# Side-chain substitutions in a minibinder against TsaE

The starting design was a helical minibinder of 68 residues, modelled against the tRNA threonylcarbamoyladenosine biosynthesis protein TsaE from a Gammaproteobacteria bacterium. All structures and binding outcomes here were computed rather than measured.

Target sequence: MTPGLQDRAAVFCARSVDGLTALGRTLGGALQEAVAGSPFLLLALDGELGAGKTTLAAATLAALGVRSRVTSPTYGLVHAHSFAIGGTGRKVEALHVDLYRLRHLAELDELGLEDGIQSTPAAASQVLLVEWFENARGRLGPPDLACRLKHAKRGRLVNLRAHSTPGARILRLLRGTAHSELQLLSE

Starting binder sequence: SRSLVDQVLKIMKFFEKRAFGPRGADFMEILFEIFVRRLRENGVSPEEIEELKQKFAEMLKKVKKRIQ

Modelled complex:
């Protein structure tokens, strides 16, 4: 059965960084499940500067299995992470890309690609996590899951929209996130 | 400058090696268009840009063959 319309959209209010981190942890866990059935997943992270895109990305990647420090690229366009999911041993490559930094090409002289990316890893699944995806809208087609963050009086609004069956399954799991600083506003 | 062109080429080769299926090819095209615009704004010569476009066209052919 294809999920209904409510499985395609959700809005959360994250009242603190802890609430946003809890959402990211659930998203990372959901991605661990989703990569088993989907060799490629595209996640879009959009929103105002400082709205929490990098915080959400960091929590998500950590829960997915990335062990290195995850920050917004200070000196890089692309951060590539290769790892195996605990429990299953499934090899995953996660690419974290910030399209906003492309607008400042003169700063690309400071770019570094991570060492050890000379060849394509033997990954079974790939996750592409793109900040500022709106710069690519209309050309890439819809992401499996889109996250749009906005500042709000009491934290951040996180608008989630699924555009694929894997995206809808991820979103269903996200709706079950329970944390005192995170509230589902789907009504 | 030449260092900016070399950096763009390095980034495009990184994505070429990581074929993401049809969506990967589309993503590479978007990135390349953005980079070409920025290279022009930074005074890179039309001749250097045309050489880069030819190299990119070869990369894109490789990616498209892999996903067929």
């Amino acid at each position: 059965m294809t999920p209904g319309l409510q499985d395609r959209a959700a809005v959360f209010c994250a009242r603190s960084v802890d609430g946003l981190t809890a959402l990211g942890r659930t998203l990372g866990g959901a991605l661990q499940e989703a990569v088993a059935g989907s060799p490629f997943l595209l996640l879009a992270l959009d929103g105002e500067l400082g709205a929490g895109k990098t915080t959400l990305a960091a929590a998500t990647l950590a829960a997915l299995g990335v062990r290195s420090r995850v920050t917004s690229p200070t000196y890089g366009l692309v951060h590539a992470h290769s790892f195996a999911i605990g429990g299953t041993g499934r090899k995953v490559e996660a690419l974290h890309v910030d399209l906003y930094r492309l607008r400042h090409l003169a700063e690309l002289d400071e770019l570094g690609l991570e060492d050890g990316i000379q060849s394509t890893p033997a990954a079974a699944s790939q996750v592409l996590l793109v900040e500022w995806f709106e710069n690519a809208r209309g050309r890439l087609g819809p992401p499996d899951l889109a996250c749009r963050l906005k500042h709000a009086k009491r934290g951040r609004l996180v608008n989630l929209r699924a555009h694929s069956t894997p995206g809808a399954r991820i979103l269903r799991l996200l709706r079950g996130t329970a944390h005192s600083e995170l509230q589902l506003l789907s009504e | 400058s030449r260092s900016l062109v070399d950096q763009v080429l390095k980034i495009m080769k990184f994505f070429e090696k990581r074929a993401f299926g049809p969506r990967g090819a589309d993503f590479m095209e978007i990135l390349f268009e953005i980079f070409v615009r920025r290279l022009r704004e930074n005074g890179v010569s039309p001749e250097e840009i045309e050489e880069l476009k030819q190299k990119f066209a070869e990369m894109l052919k490789k990616v498209k063959k892999r996903i067929q």

The binder's first two helices lay across a largely hydrophobic surface. On helix 1, Ile11, Phe14 and Phe15 covered a patch including the target's Val78, Leu111 and Leu113. Phe20, in the connecting loop, rested on the target's Phe40. On helix 2, Phe27, Ile30, Ile34 and Phe35 met a stretch including the target's Leu99, Leu102 and Leu140. Binder Arg18, Arg23 and Glu33 formed salt bridges with the target's Glu93, Asp144 and Arg139, respectively.

## Q7M

Q7M was predicted to strengthen binding and became the running best. Gln7, on binder helix 1, had only grazed the target's Leu108, Asp109 and Leu111, whereas methionine packed against Leu108 and Glu110. A flexible, nonpolar side chain probably suited this leucine-rich edge better than an amide. Binder Lys10 also gained a salt bridge to the target's Glu110.

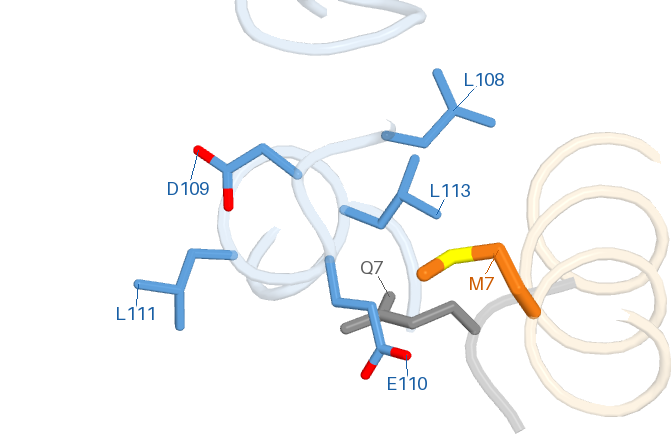
Q7M beside the target's Leu108, Glu110 and Leu111, with the old side chain gray, the new one orange and target residues blue. Each close-up shows one of several predicted models, with close polar atoms joined by dashes; some don't hold up in repeat predictions, and the text doesn't count them.

## R38E

Predicted binding was essentially unchanged by R38E, so the running best stood. Arg38, on binder helix 2, had hydrogen-bonded to the backbone of the target's Leu102 and leaned on Leu105. Glutamate lost that bond but packed on Arg103 and Leu105, suggesting that the bond was dispensable.

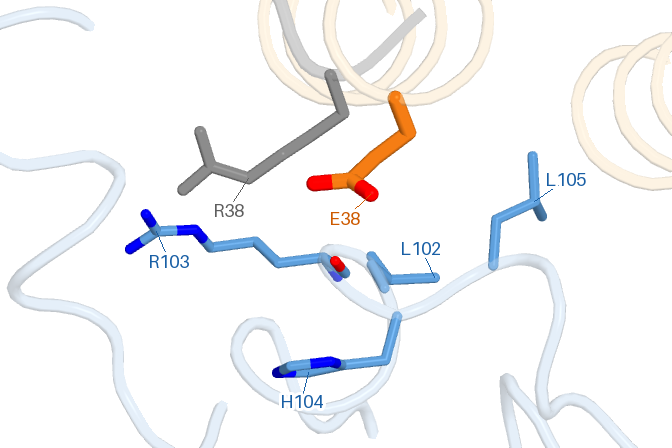
R38E near the target's Leu102, Arg103 and Leu105.

## L4K + F14M + E33K

This candidate was predicted to weaken binding and was dropped. On binder helix 1, Lys4 gave up leucine's packing on the target's Leu105, while Met14 kept Val78 but left Ala80 and Gly116 for Leu95 and Ile117. On helix 2, Lys33 replaced a salt bridge to the target's Arg139 with a nearby like charge. Repulsion and lost packing were both plausible causes.

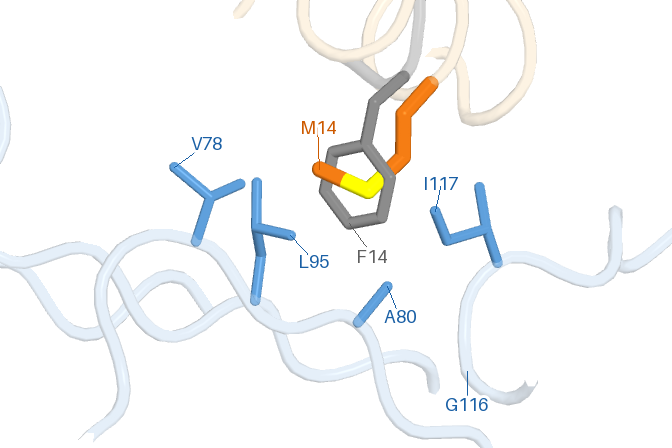
F14M among the target's Val78, Ala80, Leu95 and Ile117.

## F20R

F20R made no appreciable difference to predicted binding and was not kept. Like the phenylalanine in the binder's loop, arginine packed on the target's Phe40 and Gln126. It traded contact with Ser125 for a backbone hydrogen bond to Ala123, apparently an even exchange.

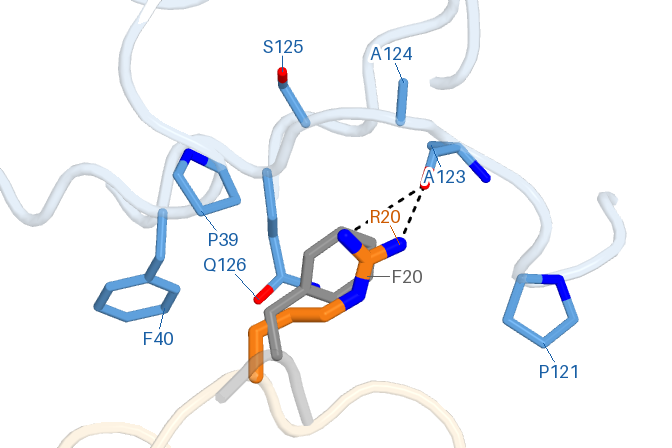
F20R alongside the target's Phe40, Ala123 and Gln126.

## F35S

F35S was predicted to strengthen binding greatly, making it the new running best. Phe35, on binder helix 2, had packed on the target's Leu102 and Leu105, which serine scarcely reached. Binder Val8 gained contact with that same Leu105, but other contacts were lost, so the contacts did not explain the gain. Perhaps the bulky ring had hindered how the helices settled.

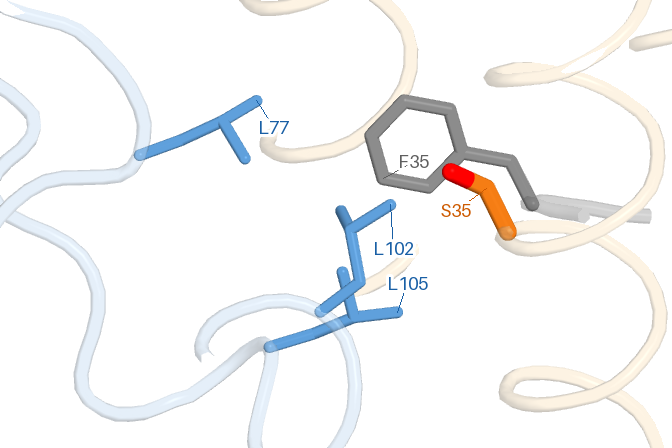
F35S facing the target's Leu102 and Leu105.

## M7Q + R23E + L31I

A large weakening of binding was predicted for this candidate, which was discarded. It could not be placed reliably on the target, leaving its new contacts unknown. Binder Met7 had packed on the target's Leu108 and Glu110, Arg23 had paired with Asp144, and Leu31 had only brushed Leu99 and Leu102. Undoing Q7M and putting an acid where it would face an aspartate could both have contributed.

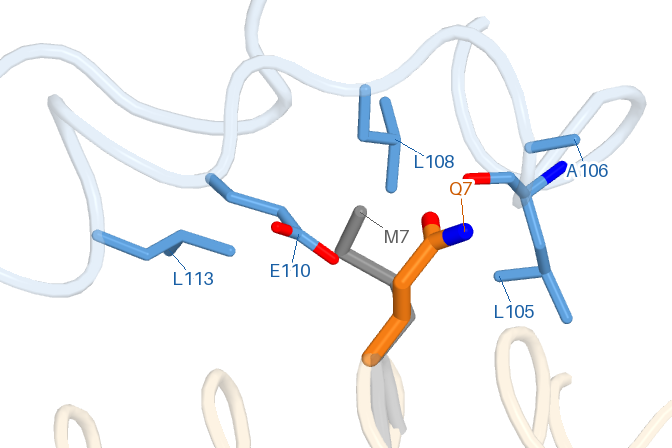
M7Q near the target's Leu108 and Glu110, with the variant laid onto the earlier design's pose.

## F20R with Ser35 present

On the updated running best, F20R left predicted binding about level and was set aside. The binder's arginine hydrogen-bonded to the backbone of the target's Ala123 and Ala124 and kept Gln126, but lost the ring's packing on Pro39 and Phe40. Polar contacts seemed to compensate for nonpolar ones.

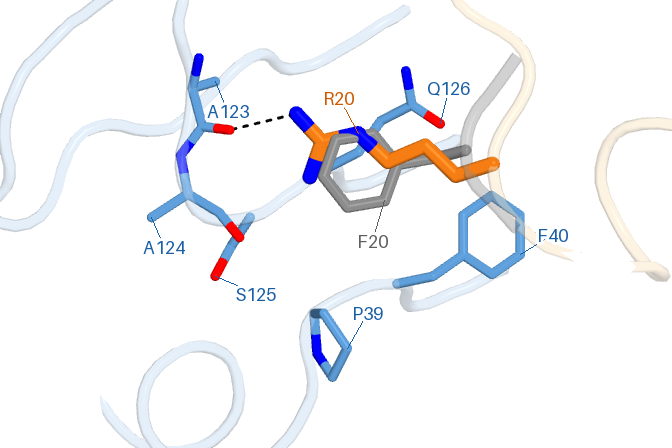
F20R beside the target's Phe40, Ala123, Ala124 and Gln126.

## K13Q

With K13Q, predicted binding hardly moved, and the running best stayed. Lysine and glutamine both packed on the target's Ile117 from binder helix 1, so the positive charge probably added little.

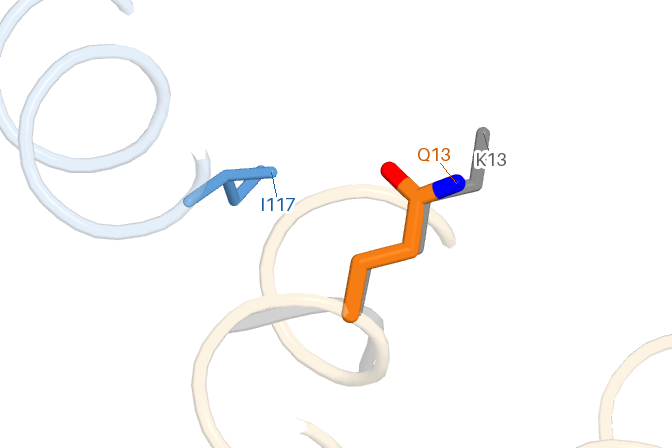
K13Q next to the target's Ile117.

## F20R + G21H + I30F

Together these substitutions were predicted to strengthen binding, and all were carried forward. In the binder's loop, Arg20 formed a salt bridge with the target's Glu93 and hydrogen bonds to the backbone of Ala122 and Ala124. His21 packed on the target's Phe40, where glycine had made no lasting contact. On helix 2, Phe30 kept isoleucine's contacts with the target's Ala136, Arg139 and Leu140 and also reached Leu99.

Since F20R alone had been neutral, histidine may have helped by covering the surface Phe20 vacated, or the larger residue 30 by filling space. No candidate separated these possibilities.

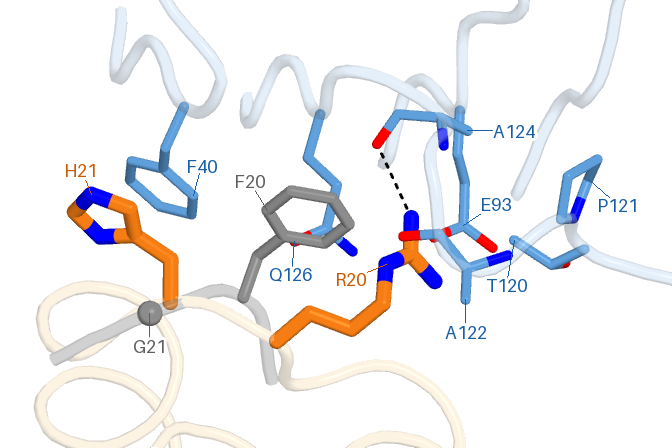
F20R and G21H near the target's Phe40, Glu93, Ala122 and Ala124.

## M12A + R38E + E48Q

This combination had little effect on predicted binding and was not adopted. Binder positions 12, on helix 1, and 48, on helix 3, made no persistent target contact before or after. Glu38 kept the target's Arg103 but lost Leu102 and Leu105, seemingly at little cost.

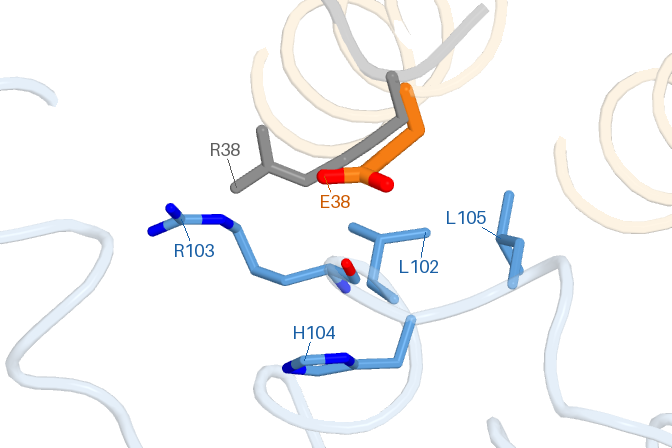
R38E with the target's Leu102, Arg103 and Leu105.

## M7A + R23E + R38E

Binding was predicted to weaken with this set, so the running best held. Binder Ala7 touched the target's Leu111 instead of Leu108 and Glu110. Glu23, on helix 2, still packed on the target's Phe40 but lost the Asp144 salt bridge and the hydrogen bond to Pro142's backbone. Glu38 retained only the target's Arg103. As R38E had been tolerated, positions 7 and 23 were the likelier causes.

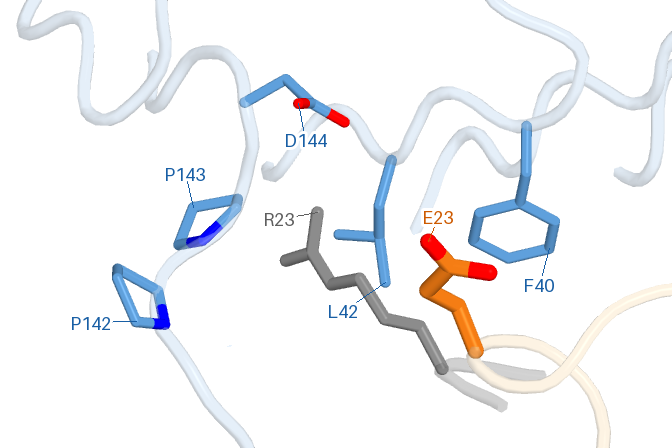
R23E facing the target's Phe40, Pro142 and Asp144.

## R23D

On its own, R23D was predicted to weaken binding sharply and was rejected. Aspartate kept contact with the target's Phe40, but could neither pair with Asp144 nor donate a hydrogen bond to Pro142's backbone. Binder Arg20 also lost its salt bridge to the target's Glu93. The site appeared to need a long, positive side chain, consistent with both candidates containing R23E.

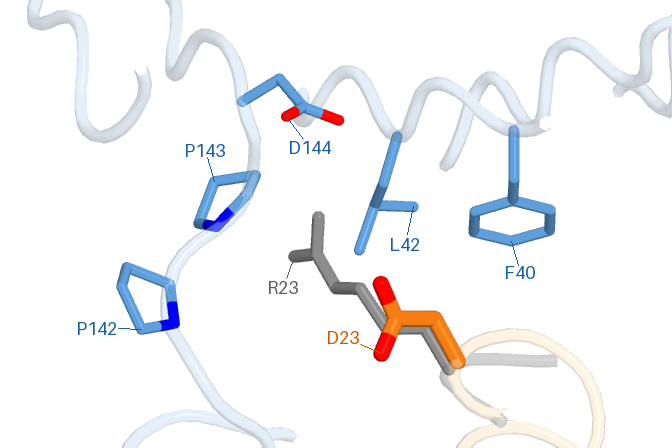
R23D beside the target's Phe40, Pro142 and Asp144.

## F27E

F27E was predicted to weaken binding severely and went no further. Phe27, on binder helix 2, had nestled among the target's Val97, Leu99, Leu128, Val130 and Leu140. The variant had no dependable binding pose, probably because burying a carboxylate among such nonpolar groups is costly.

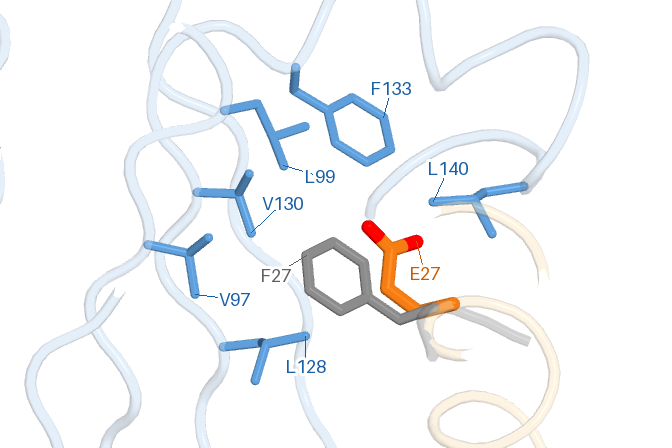
F27E among the target's Val97, Leu99, Leu128, Val130 and Leu140, with the variant laid onto the earlier design's pose.

## F15Y + F30S + L39A

These substitutions were predicted to weaken binding and were not retained. Binder Tyr15 only skimmed the target's Val78, on which phenylalanine had packed. Ser30 exchanged broad packing, including the target's Leu99 and Leu140, for a backbone hydrogen bond to Ala136. Ala39, on helix 2, barely reached the target's Leu105. Each loosened a hydrophobic contact, so the loss may have been shared.

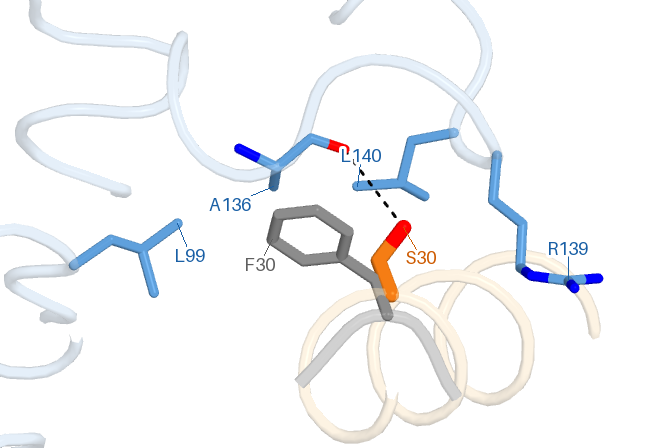
F30S near the target's Leu99, Ala136, Arg139 and Leu140.

## R38E with Arg20, His21 and Phe30 present

Predicted binding stayed about the same with R38E alone, leaving the running best in place. The binder's glutamate packed on the target's Arg103 and Leu105 without the hydrogen bond to Leu102. Either charge seemed acceptable here.

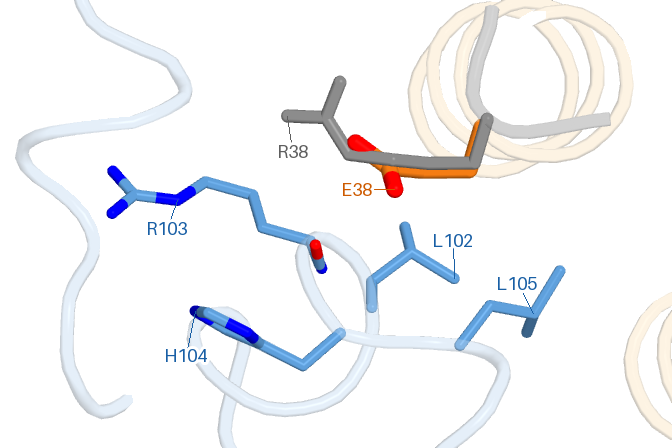
R38E against the target's Leu102, Arg103 and Leu105.

## D26K

D26K produced no clear shift in predicted binding and was passed over. Asp26, on binder helix 2, had barely met the target's Leu140. Lysine packed on it but brought a positive charge near Arg139, and the effects may have cancelled.

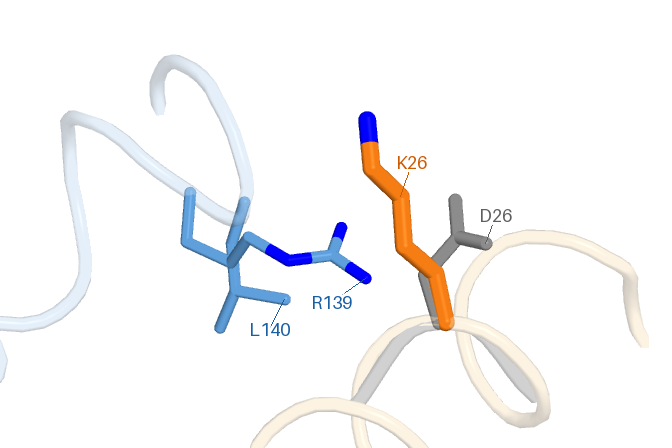
D26K beside the target's Arg139 and Leu140.

## L4R + E29S + R38Y

Weaker binding was predicted for this candidate, and it was dropped. Binder Arg4 lost leucine's packing on the target's Leu105 and only grazed Ala106. Ser29, on helix 2, gave up a salt bridge to the target's Arg139, and Tyr38 kept only Leu105. The loss resembled that of the candidate containing L4K, though neither isolated position 4.

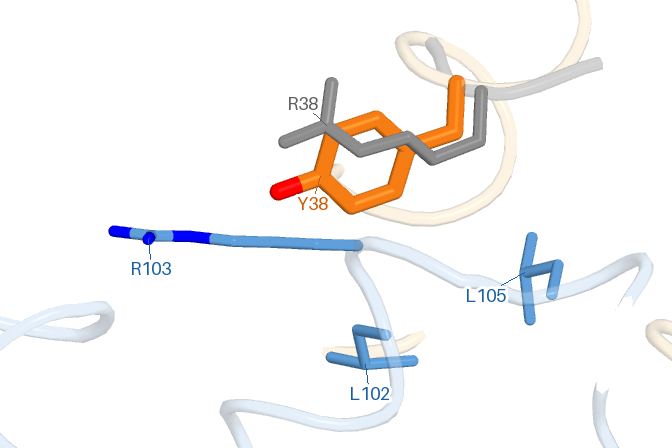
R38Y near the target's Leu102, Arg103 and Leu105.

## I11G + H21L + E29W

This trio was predicted to weaken binding markedly and was not kept. Binder Gly11 removed isoleucine's packing on the target's Leu77 and Leu113, and glycine also tends to destabilize helices. Trp29 lost the salt bridge to the target's Arg139. Leu21 kept the target's Phe40 and added Pro39, making it a less obvious cause.

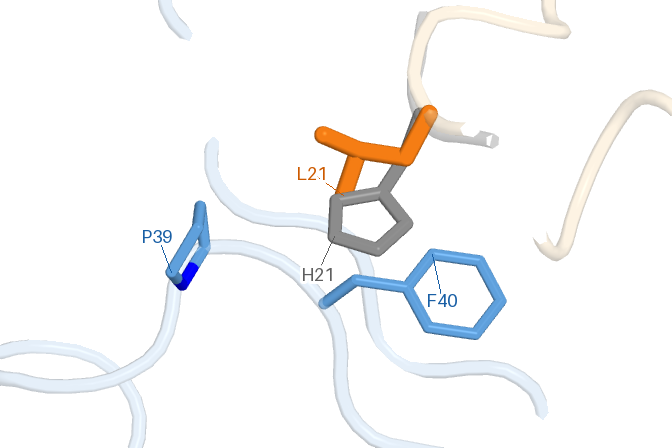
H21L beside the target's Pro39 and Phe40.

## The final design

The overall best carried Q7M + F20R + G21H + I30F + F35S. It had a confidently modelled interface and was predicted to bind far more strongly than the start.

Final binder sequence: SRSLVDMVLKIMKFFEKRARHPRGADFMEFLFEISVRRLRENGVSPEEIEELKQKFAEMLKKVKKRIQ

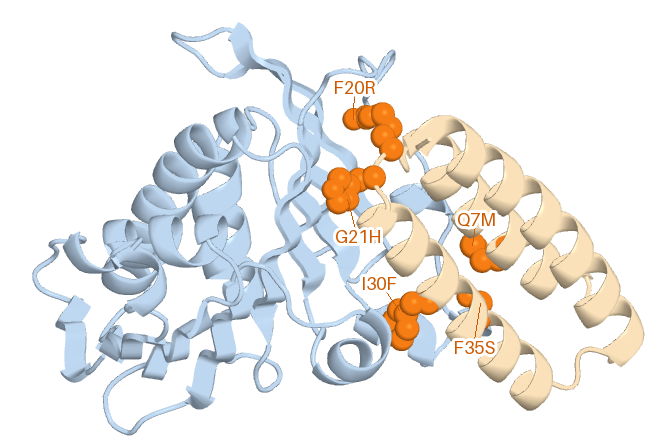
The whole final complex, with the target pale blue, the binder pale orange and side chains that differ from the start as orange spheres.

## What this target wants from a binder

The predictions favored a hydrophobic center with matched charges around it. The clearest requirements were binder Phe27 in the nonpolar pocket around the target's Val97 and Leu128, and binder Arg23 reaching the target's Asp144 and Pro142 backbone. Single substitutions also favored methionine at binder position 7 and small serine over phenylalanine at 35.

Grouped substitutions gave less certain support for nonpolar binder side chains at 4, 11, 14, 15, 30 and 39, the Arg20 and His21 loop, and acids at 29 and 33 facing the target's Arg139. Binder positions 13, 26 and 38 tolerated the single changes tried.

Above all, the predictions argued against an acid at binder position 23 or 27, and against assuming that a larger hydrophobic side chain always helps.